# Shaping a nanobody against Exodeoxyribonuclease III

The target, Exodeoxyribonuclease III from Bacteroidota (possibly one domain of it): MVKENMKIISYNVNGIRAALKKDFIGWLKSANPDVICLQETKAMKEQLDLEVFEEAGYIYNYWYSAQKKGYSGVAILSKIEPNHVEFGTGIESMDFEGRNIRADFDGVSVMSYICHREQTVRD

The starting nanobody: QVQLQESGGGLVQAGGSLRLSCAASGSIYSILSMGWYRQAPGKQRELVAHSRSSGSTNYADSVKGRFTISRDNAKNTVYLQMNSLKPEDTAVYYCNAMILPSPTTASVYWGQGTQVTVSS

In silico complex, binder last:
Amino acid sequence: MVKENMKIISYNVNGIRAALKKDFIGWLKSANPDVICLQETKAMKEQLDLEVFEEAGYIYNYWYSAQKKGYSGVAILSKIEPNHVEFGTGIESMDFEGRNIRADFDGVSVMSYICHREQTVRD
Amino acid sequence: QVQLQESGGGLVQAGGSLRLSCAASGSIYSILSMGWYRQAPGKQRELVAHSRSSGSTNYADSVKGRFTISRDNAKNTVYLQMNSLKPEDTAVYYCNAMILPSPTTASVYWGQGTQVTVSS
């Protein structure tokens, strides 16, 4: 199936569970993108009730979480089934922190990612 | 290589039942989802039923209450139990699955399709 005009949104949720409490689903239904890329999800997918996204039409959803709880994390939620999904970049340092997913559709690829933050002072 | 094989299609009278099966084989690290789509002549392929590894399912409104998707994870097999069949259910039914043959890379795979014909 080919979709020639896709509405794509990128959105930093800064904690998907907090966003859900603030009616993220209501906003998502109103904005009605074909594909939405989330950053800073800060949750393991096992902590989420995925049905809320699926009932809004995003039955194709892919989550890549950091190993460290409450840190980083990206997702792609889609009304359209992708042909291919890549979790991570193949660069090991980036792939431990849940920073990148790519979904490939007919004619377009969509990447949800978090840029690596430069640290100039040790924490 | 991953392959999907459907079976169970055929000709059935309206009001009857069929059970479709689809088995995934080959190099499989993980299966994220399996589902059934259908395409009638001259129409676009549409989702019929979708099952995720988490156990959640989704159905097209036109089949809710009549069709049931289920999985046997030990056999990497998905089923579609189709009850109370109607002539408008006539279509080629396709199995698909989003499968990781390796830990980081998932692809969608499609079966070749099985014909379901519902006569009045």

Numbering runs sequentially along each chain, not by an antibody scheme. All structures and binding changes here are computed predictions, not observations.

The binder's CDR3 loop runs along a target strand, from Asn83 to Phe87, pairing backbone with backbone. Its CDR2 loop faces the target's Glu54, Ile59 and Asn61. Each design below makes substitutions in the binder and is compared with the best design so far, initially the starting nanobody.

## Around the target's Phe87 and Glu54

Problem: Is predicted binding enhanced by serine in place of Leu32 and aspartate in place of Thr104?

Solution: No, greatly diminished, and no reliable binding pose emerges. Leu32 rests on the target's Tyr62 and Phe87, while Thr104 pairs with Phe87 through its backbone. Small, polar serine probably covers these rings poorly, though aspartate may share the blame.

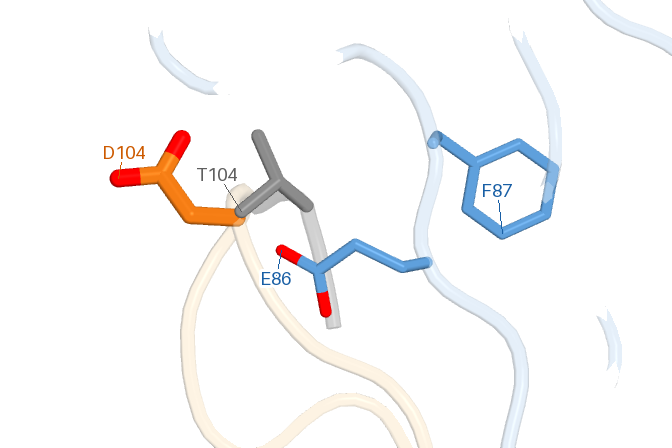
Aspartate in place of Thr104, laid onto the earlier pose near the target's Glu86 and Phe87, with the old side chain gray, the new one orange and target residues blue. The close-ups each come from a single predicted structure, whose polar contacts are dashed; the text goes by what most predictions agree on, which may be fewer bonds.

Problem: Would alanine in place of Asn58, phenylalanine in place of Leu100 and isoleucine in place of Thr105 hurt the modelled grip?

Solution: Yes, severely, leaving the pose uncertain. Asn58 touches the target's Ile59, and Leu100 has no lasting contact. Thr105 hydrogen-bonds to the target's Glu86, which isoleucine's side chain cannot do; that is one possible cause.

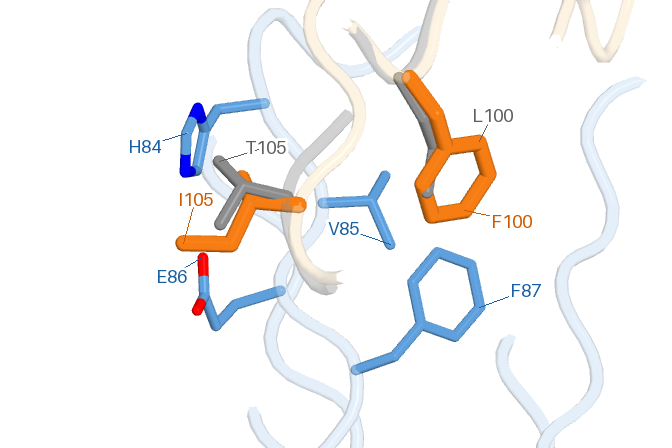
Isoleucine at 105 and phenylalanine at 100, laid onto the earlier pose beside target residues His84 to Phe87.

Problem: Do aspartate in place of Ser56 and isoleucine in place of Val108 make a weaker predicted binder?

Solution: Yes, far weaker, with no dependable pose. Ser56 hydrogen-bonds to the target's Glu54, which aspartate would likely repel. Val108 lies against the target's Asn83, and isoleucine's own effect there is unknown.

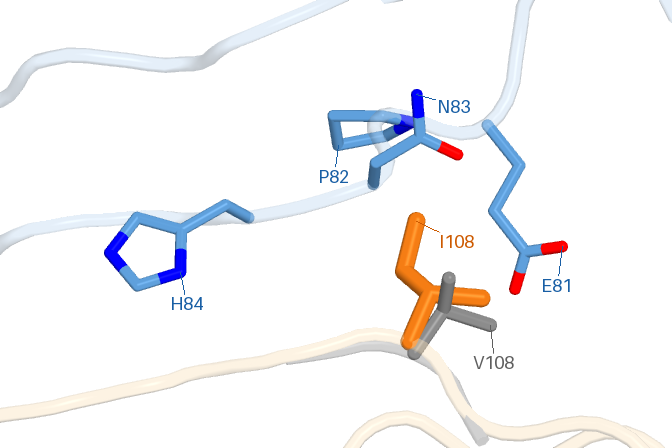
Isoleucine at 108, laid onto the earlier pose near target residues Glu81 to His84.

Problem: Is computed binding enhanced by threonine in place of Ser56, aspartate in place of Asn58 and glutamine in place of Asn96?

Solution: No, sharply diminished, and the pose is unresolved. Aspartate brings negative charge toward the target's Glu54, while the other substitutions add bulk to residues that hydrogen-bond to its Glu54 and Glu81. Either charge or fit could be responsible.

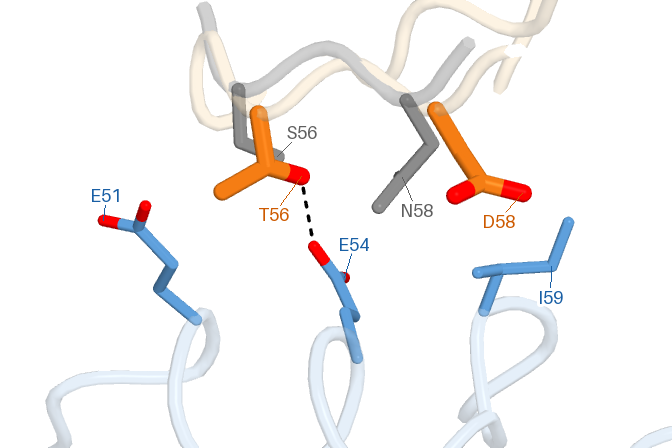
Threonine at 56 and aspartate at 58, with the target's Glu51, Glu54 and Ile59.

## CDR3 and the target strand

Problem: Would methionine in place of Leu100 and arginine in place of Thr104 hurt the predicted grip?

Solution: No, they would improve it. Flexible Met100 settles on the target's Phe87, where leucine made no stable contact. Arg104 keeps the backbone pairing and adds a salt bridge to the target's Asp95. Both plausibly help, although the binder's Arg52 loses its hydrogen bonds to the target's Asn61. This becomes the best design so far.

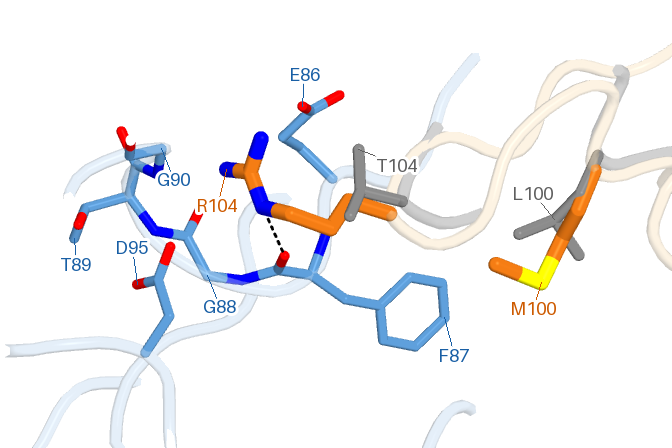
Arginine at 104 and methionine at 100, with the target's Phe87, Gly90 and Asp95.

Problem: Do phenylalanine in place of Ser56 and leucine in place of Ala106 weaken modelled binding?

Solution: Yes, drastically, and no credible pose remains. Ala106 hydrogen-bonds through its backbone to the target's His84 and Val85, so a larger side chain may crowd the pairing. Phenylalanine also removes the hydroxyl that faces the target's Glu54.

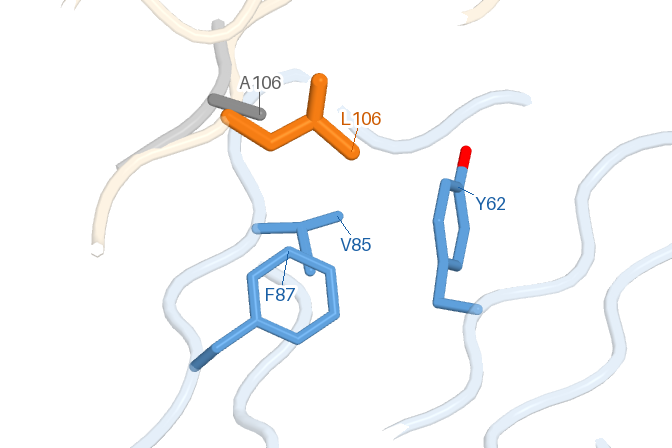
Leucine at 106, with the target's Tyr62, Val85 and Phe87.

Problem: Is predicted binding enhanced by glycine in place of Leu32 and tyrosine in place of Thr105?

Solution: No, greatly diminished, without a trustworthy pose. Glycine has no side chain to cover the target's Tyr62 and Phe87, and tyrosine's hydroxyl probably reaches too far to copy threonine's bond to the target's Glu86.

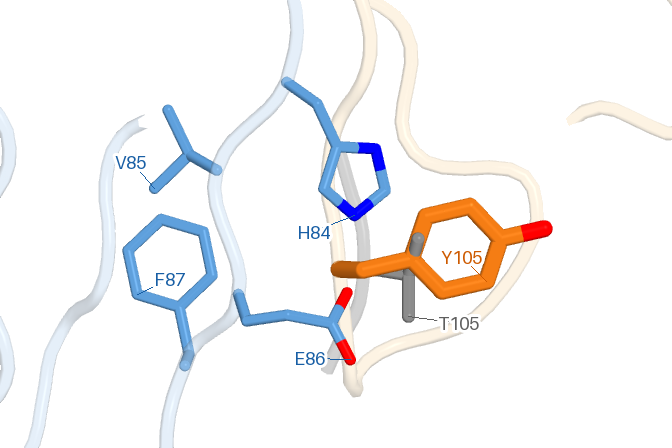
Tyrosine at 105, beside target residues His84 to Phe87.

## Binder positions 52 and 104

Problem: Would alanine in place of Arg52 and threonine in place of Arg104 hurt the computed grip?

Solution: No, binding should hold about steady. Salt bridges to the target's Glu54 and Asp95 both disappear, but Thr104 retains the backbone pairing. The bridges may add little, perhaps because exposed charges are nearly as comfortable in water. The best design so far keeps both arginines.

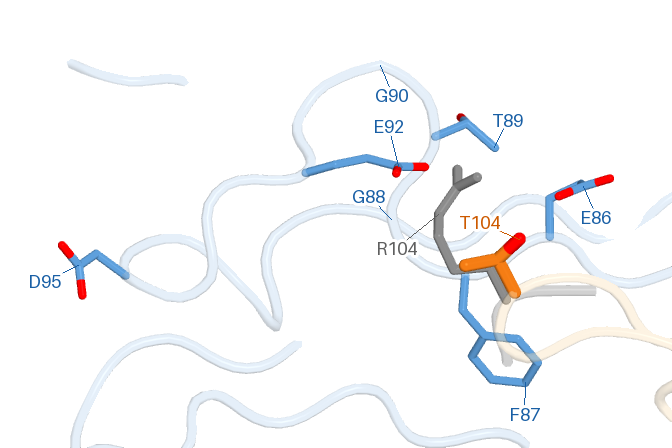
Threonine at 104, with the target's Glu86, Phe87 and Asp95.

Problem: Do alanine in place of Asn58, threonine in place of Arg104 and isoleucine in place of Thr105 make a weaker predicted binder?

Solution: Yes, weaker. Ala58 still touches the target's Ile59, and Ile105 its His84, but the links to its Glu86 and Asp95 are gone. Since the previous design tolerates Thr104, the lost Glu86 hydrogen bond is a reasonable suspect, though not an isolated one.

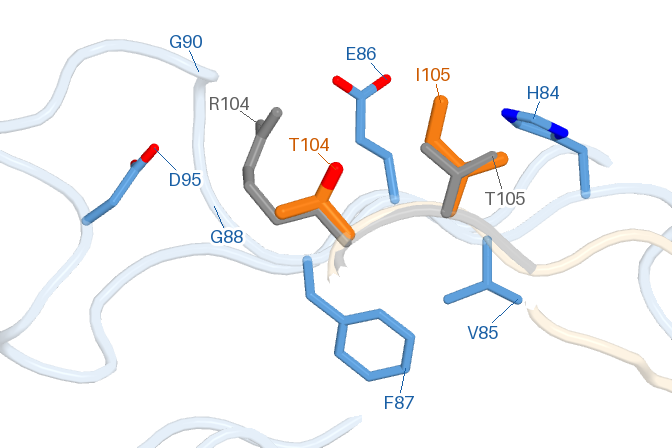
Threonine at 104 and isoleucine at 105, with the target's His84, Glu86 and Asp95.

Problem: Is modelled binding enhanced by tyrosine in place of Arg52 and arginine in place of Asn96?

Solution: No, much diminished. Tyr52 lies against the target's Glu54 and Ile59 without arginine's polar bonds. Arg96 turns a hydrogen bond with the target's Glu81 into a salt bridge, but the binder's Tyr37 loses its bonds to the target's Tyr60 and Glu81, and the binder's His50 leaves Ile59. The added bulk seems to displace useful neighbours.

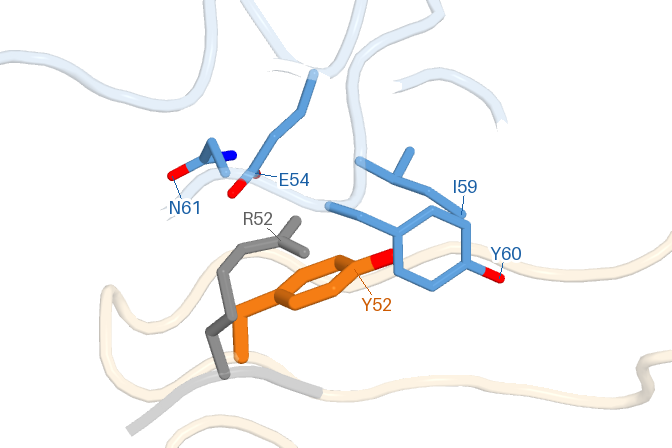
Tyrosine at 52, with the target's Glu54, Ile59 and Asn61.

Problem: Would glutamine in place of Arg52 and aspartate in place of Ser53 hurt the predicted grip?

Solution: No, they would improve it. Gln52 trades the salt bridge for hydrogen bonds to the target's Glu54 and Asn61. Asp53 forms a salt bridge with the target's Lys45, where serine had no regular partner. The pair appears to suit this mixed-charge patch, and both carry forward.

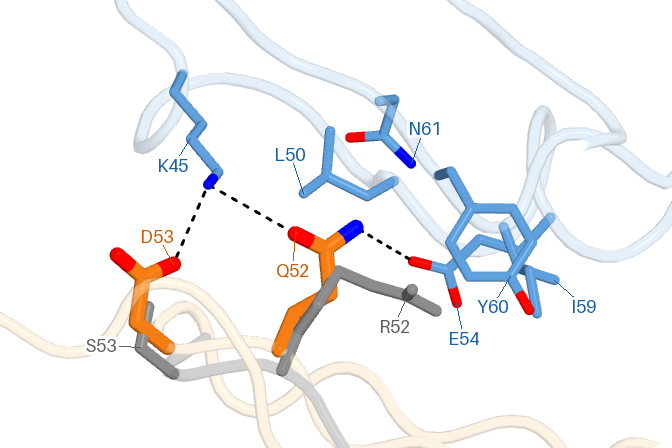
Glutamine at 52 and aspartate at 53, with the target's Lys45, Glu54 and Asn61.

## CDR2 and the far side of the site

Problem: Do valine in place of Ser54, isoleucine in place of Thr57 and glycine in place of Thr105 weaken computed binding?

Solution: Yes, they weaken it. Val54 meets the target's Lys45, where serine only brushed its Leu50, and position 57 stays out of contact. Gly105 gives up contact with the target's His84 and the hydrogen bond to its Glu86. The binder's Arg104 now bridges to Glu86, apparently without compensating.

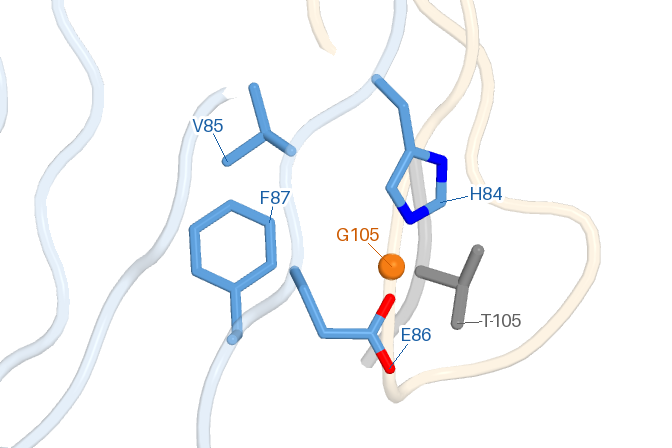
Glycine at 105, beside target residues His84 to Phe87.

Problem: Is predicted binding enhanced by tyrosine in place of His50 and tyrosine in place of Ser56?

Solution: No, diminished. Tyr50 adds the target's Tyr60 to the existing Ile59 contact. Tyr56 presses on the target's Glu51, Glu54 and Glu55, the first two of which serine only grazes here. These contacts do not explain the loss, although shielding acidic groups from water could be costly.

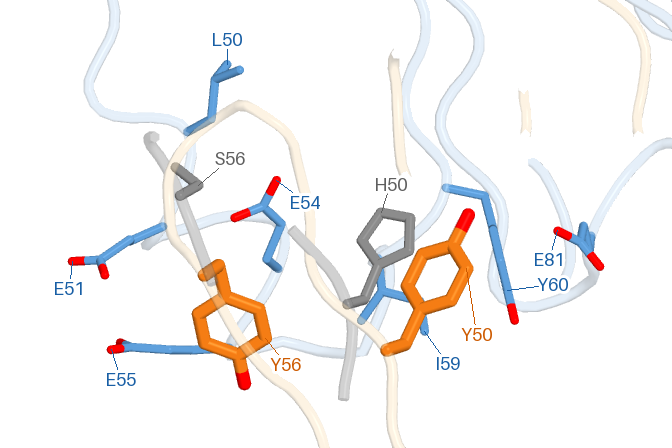
Tyrosines at 56 and 50, with the target's Glu51, Glu54, Glu55, Ile59 and Tyr60.

Problem: Would arginine in place of Gln52, leucine in place of Pro101 and leucine in place of Val108 hurt the modelled grip?

Solution: No, they would improve it. Arg52 regains the salt bridge to the target's Glu54, bonds to its Asn61 and rests on its Leu50. It also approaches the target's positive Lys45, which the binder's Asp53 may offset. Leu108 keeps the Asn83 pairing and extends to the target's Glu81, while position 101 remains without a partner. The credit cannot be divided, and all three carry forward.

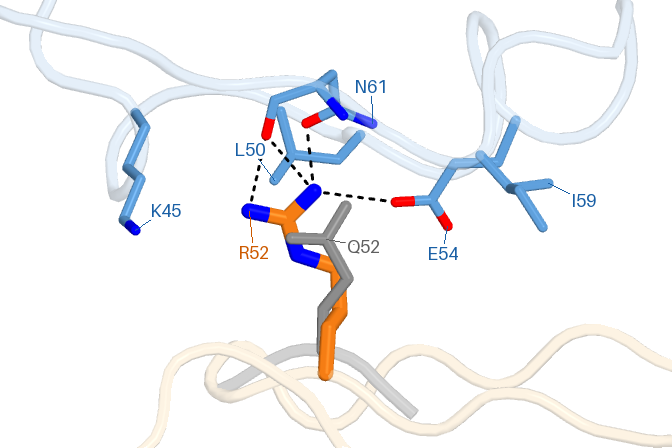
Arginine at 52, with the target's Lys45, Leu50, Glu54 and Asn61.

Problem: Do threonine in place of Leu32, glycine in place of Arg52 and asparagine in place of Thr105 make a weaker predicted binder?

Solution: Yes, weaker. Thr32 no longer holds the target's Tyr62 and Phe87, Gly52 loses all of arginine's contacts, and Asn105 bonds to the target's His84 instead of its Glu86. Any of these could contribute.

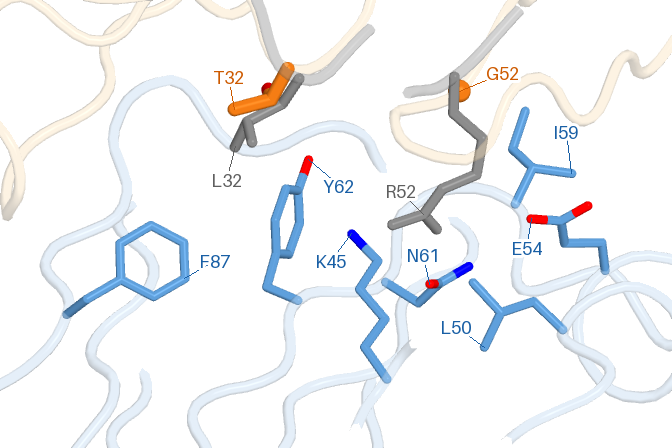
Glycine at 52 and threonine at 32, with the target's Glu54, Asn61, Tyr62 and Phe87.

## What this target wants

The best design overall carries Asp53, Met100, Leu101, Arg104 and Leu108, with Arg52 restored, and is predicted to bind far better than the start.

Its sequence: QVQLQESGGGLVQAGGSLRLSCAASGSIYSILSMGWYRQAPGKQRELVAHSRDSGSTNYADSVKGRFTISRDNAKNTVYLQMNSLKPEDTAVYYCNAMIMLSPRTASLYWGQGTQVTVSS

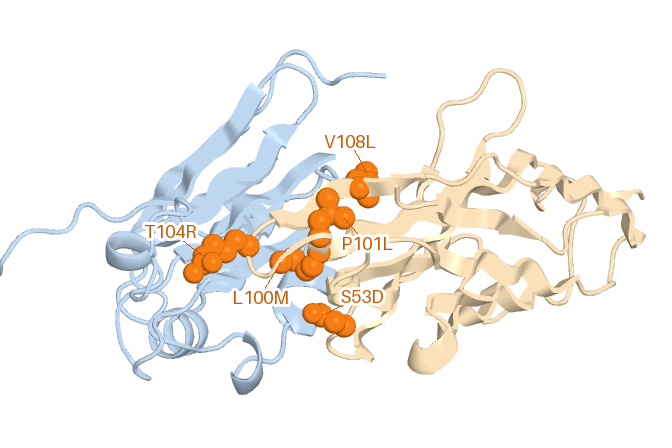
The final complex, with the target pale blue, the binder pale orange and side chains that differ from the start as orange spheres.

The predictions favor hydrophobic side chains at binder positions 32, 98 and 100, covering the target's Tyr62 and Phe87. They favor intact backbone pairing at 104, 106 and 108, with threonine at 105 for the target's Glu86, a small alanine at 106 and leucine at 108. Arginine at 104 seems optional, and its Asp95 bridge is absent from the final model.

In CDR2, they favor aspartate at 53 for the target's Lys45, beside arginine or glutamine at 52 for its Glu54 and Asn61. Binder residues Tyr37 and Asn96 supply hydrogen bonds to the target's Glu81.

The predictions disfavor shrinking Leu32, replacing Thr105 or Asn58, enlarging Asn96 or Ala106, and putting bulk or negative charge at 56. Every substitution comes with others, so these lessons remain inferences.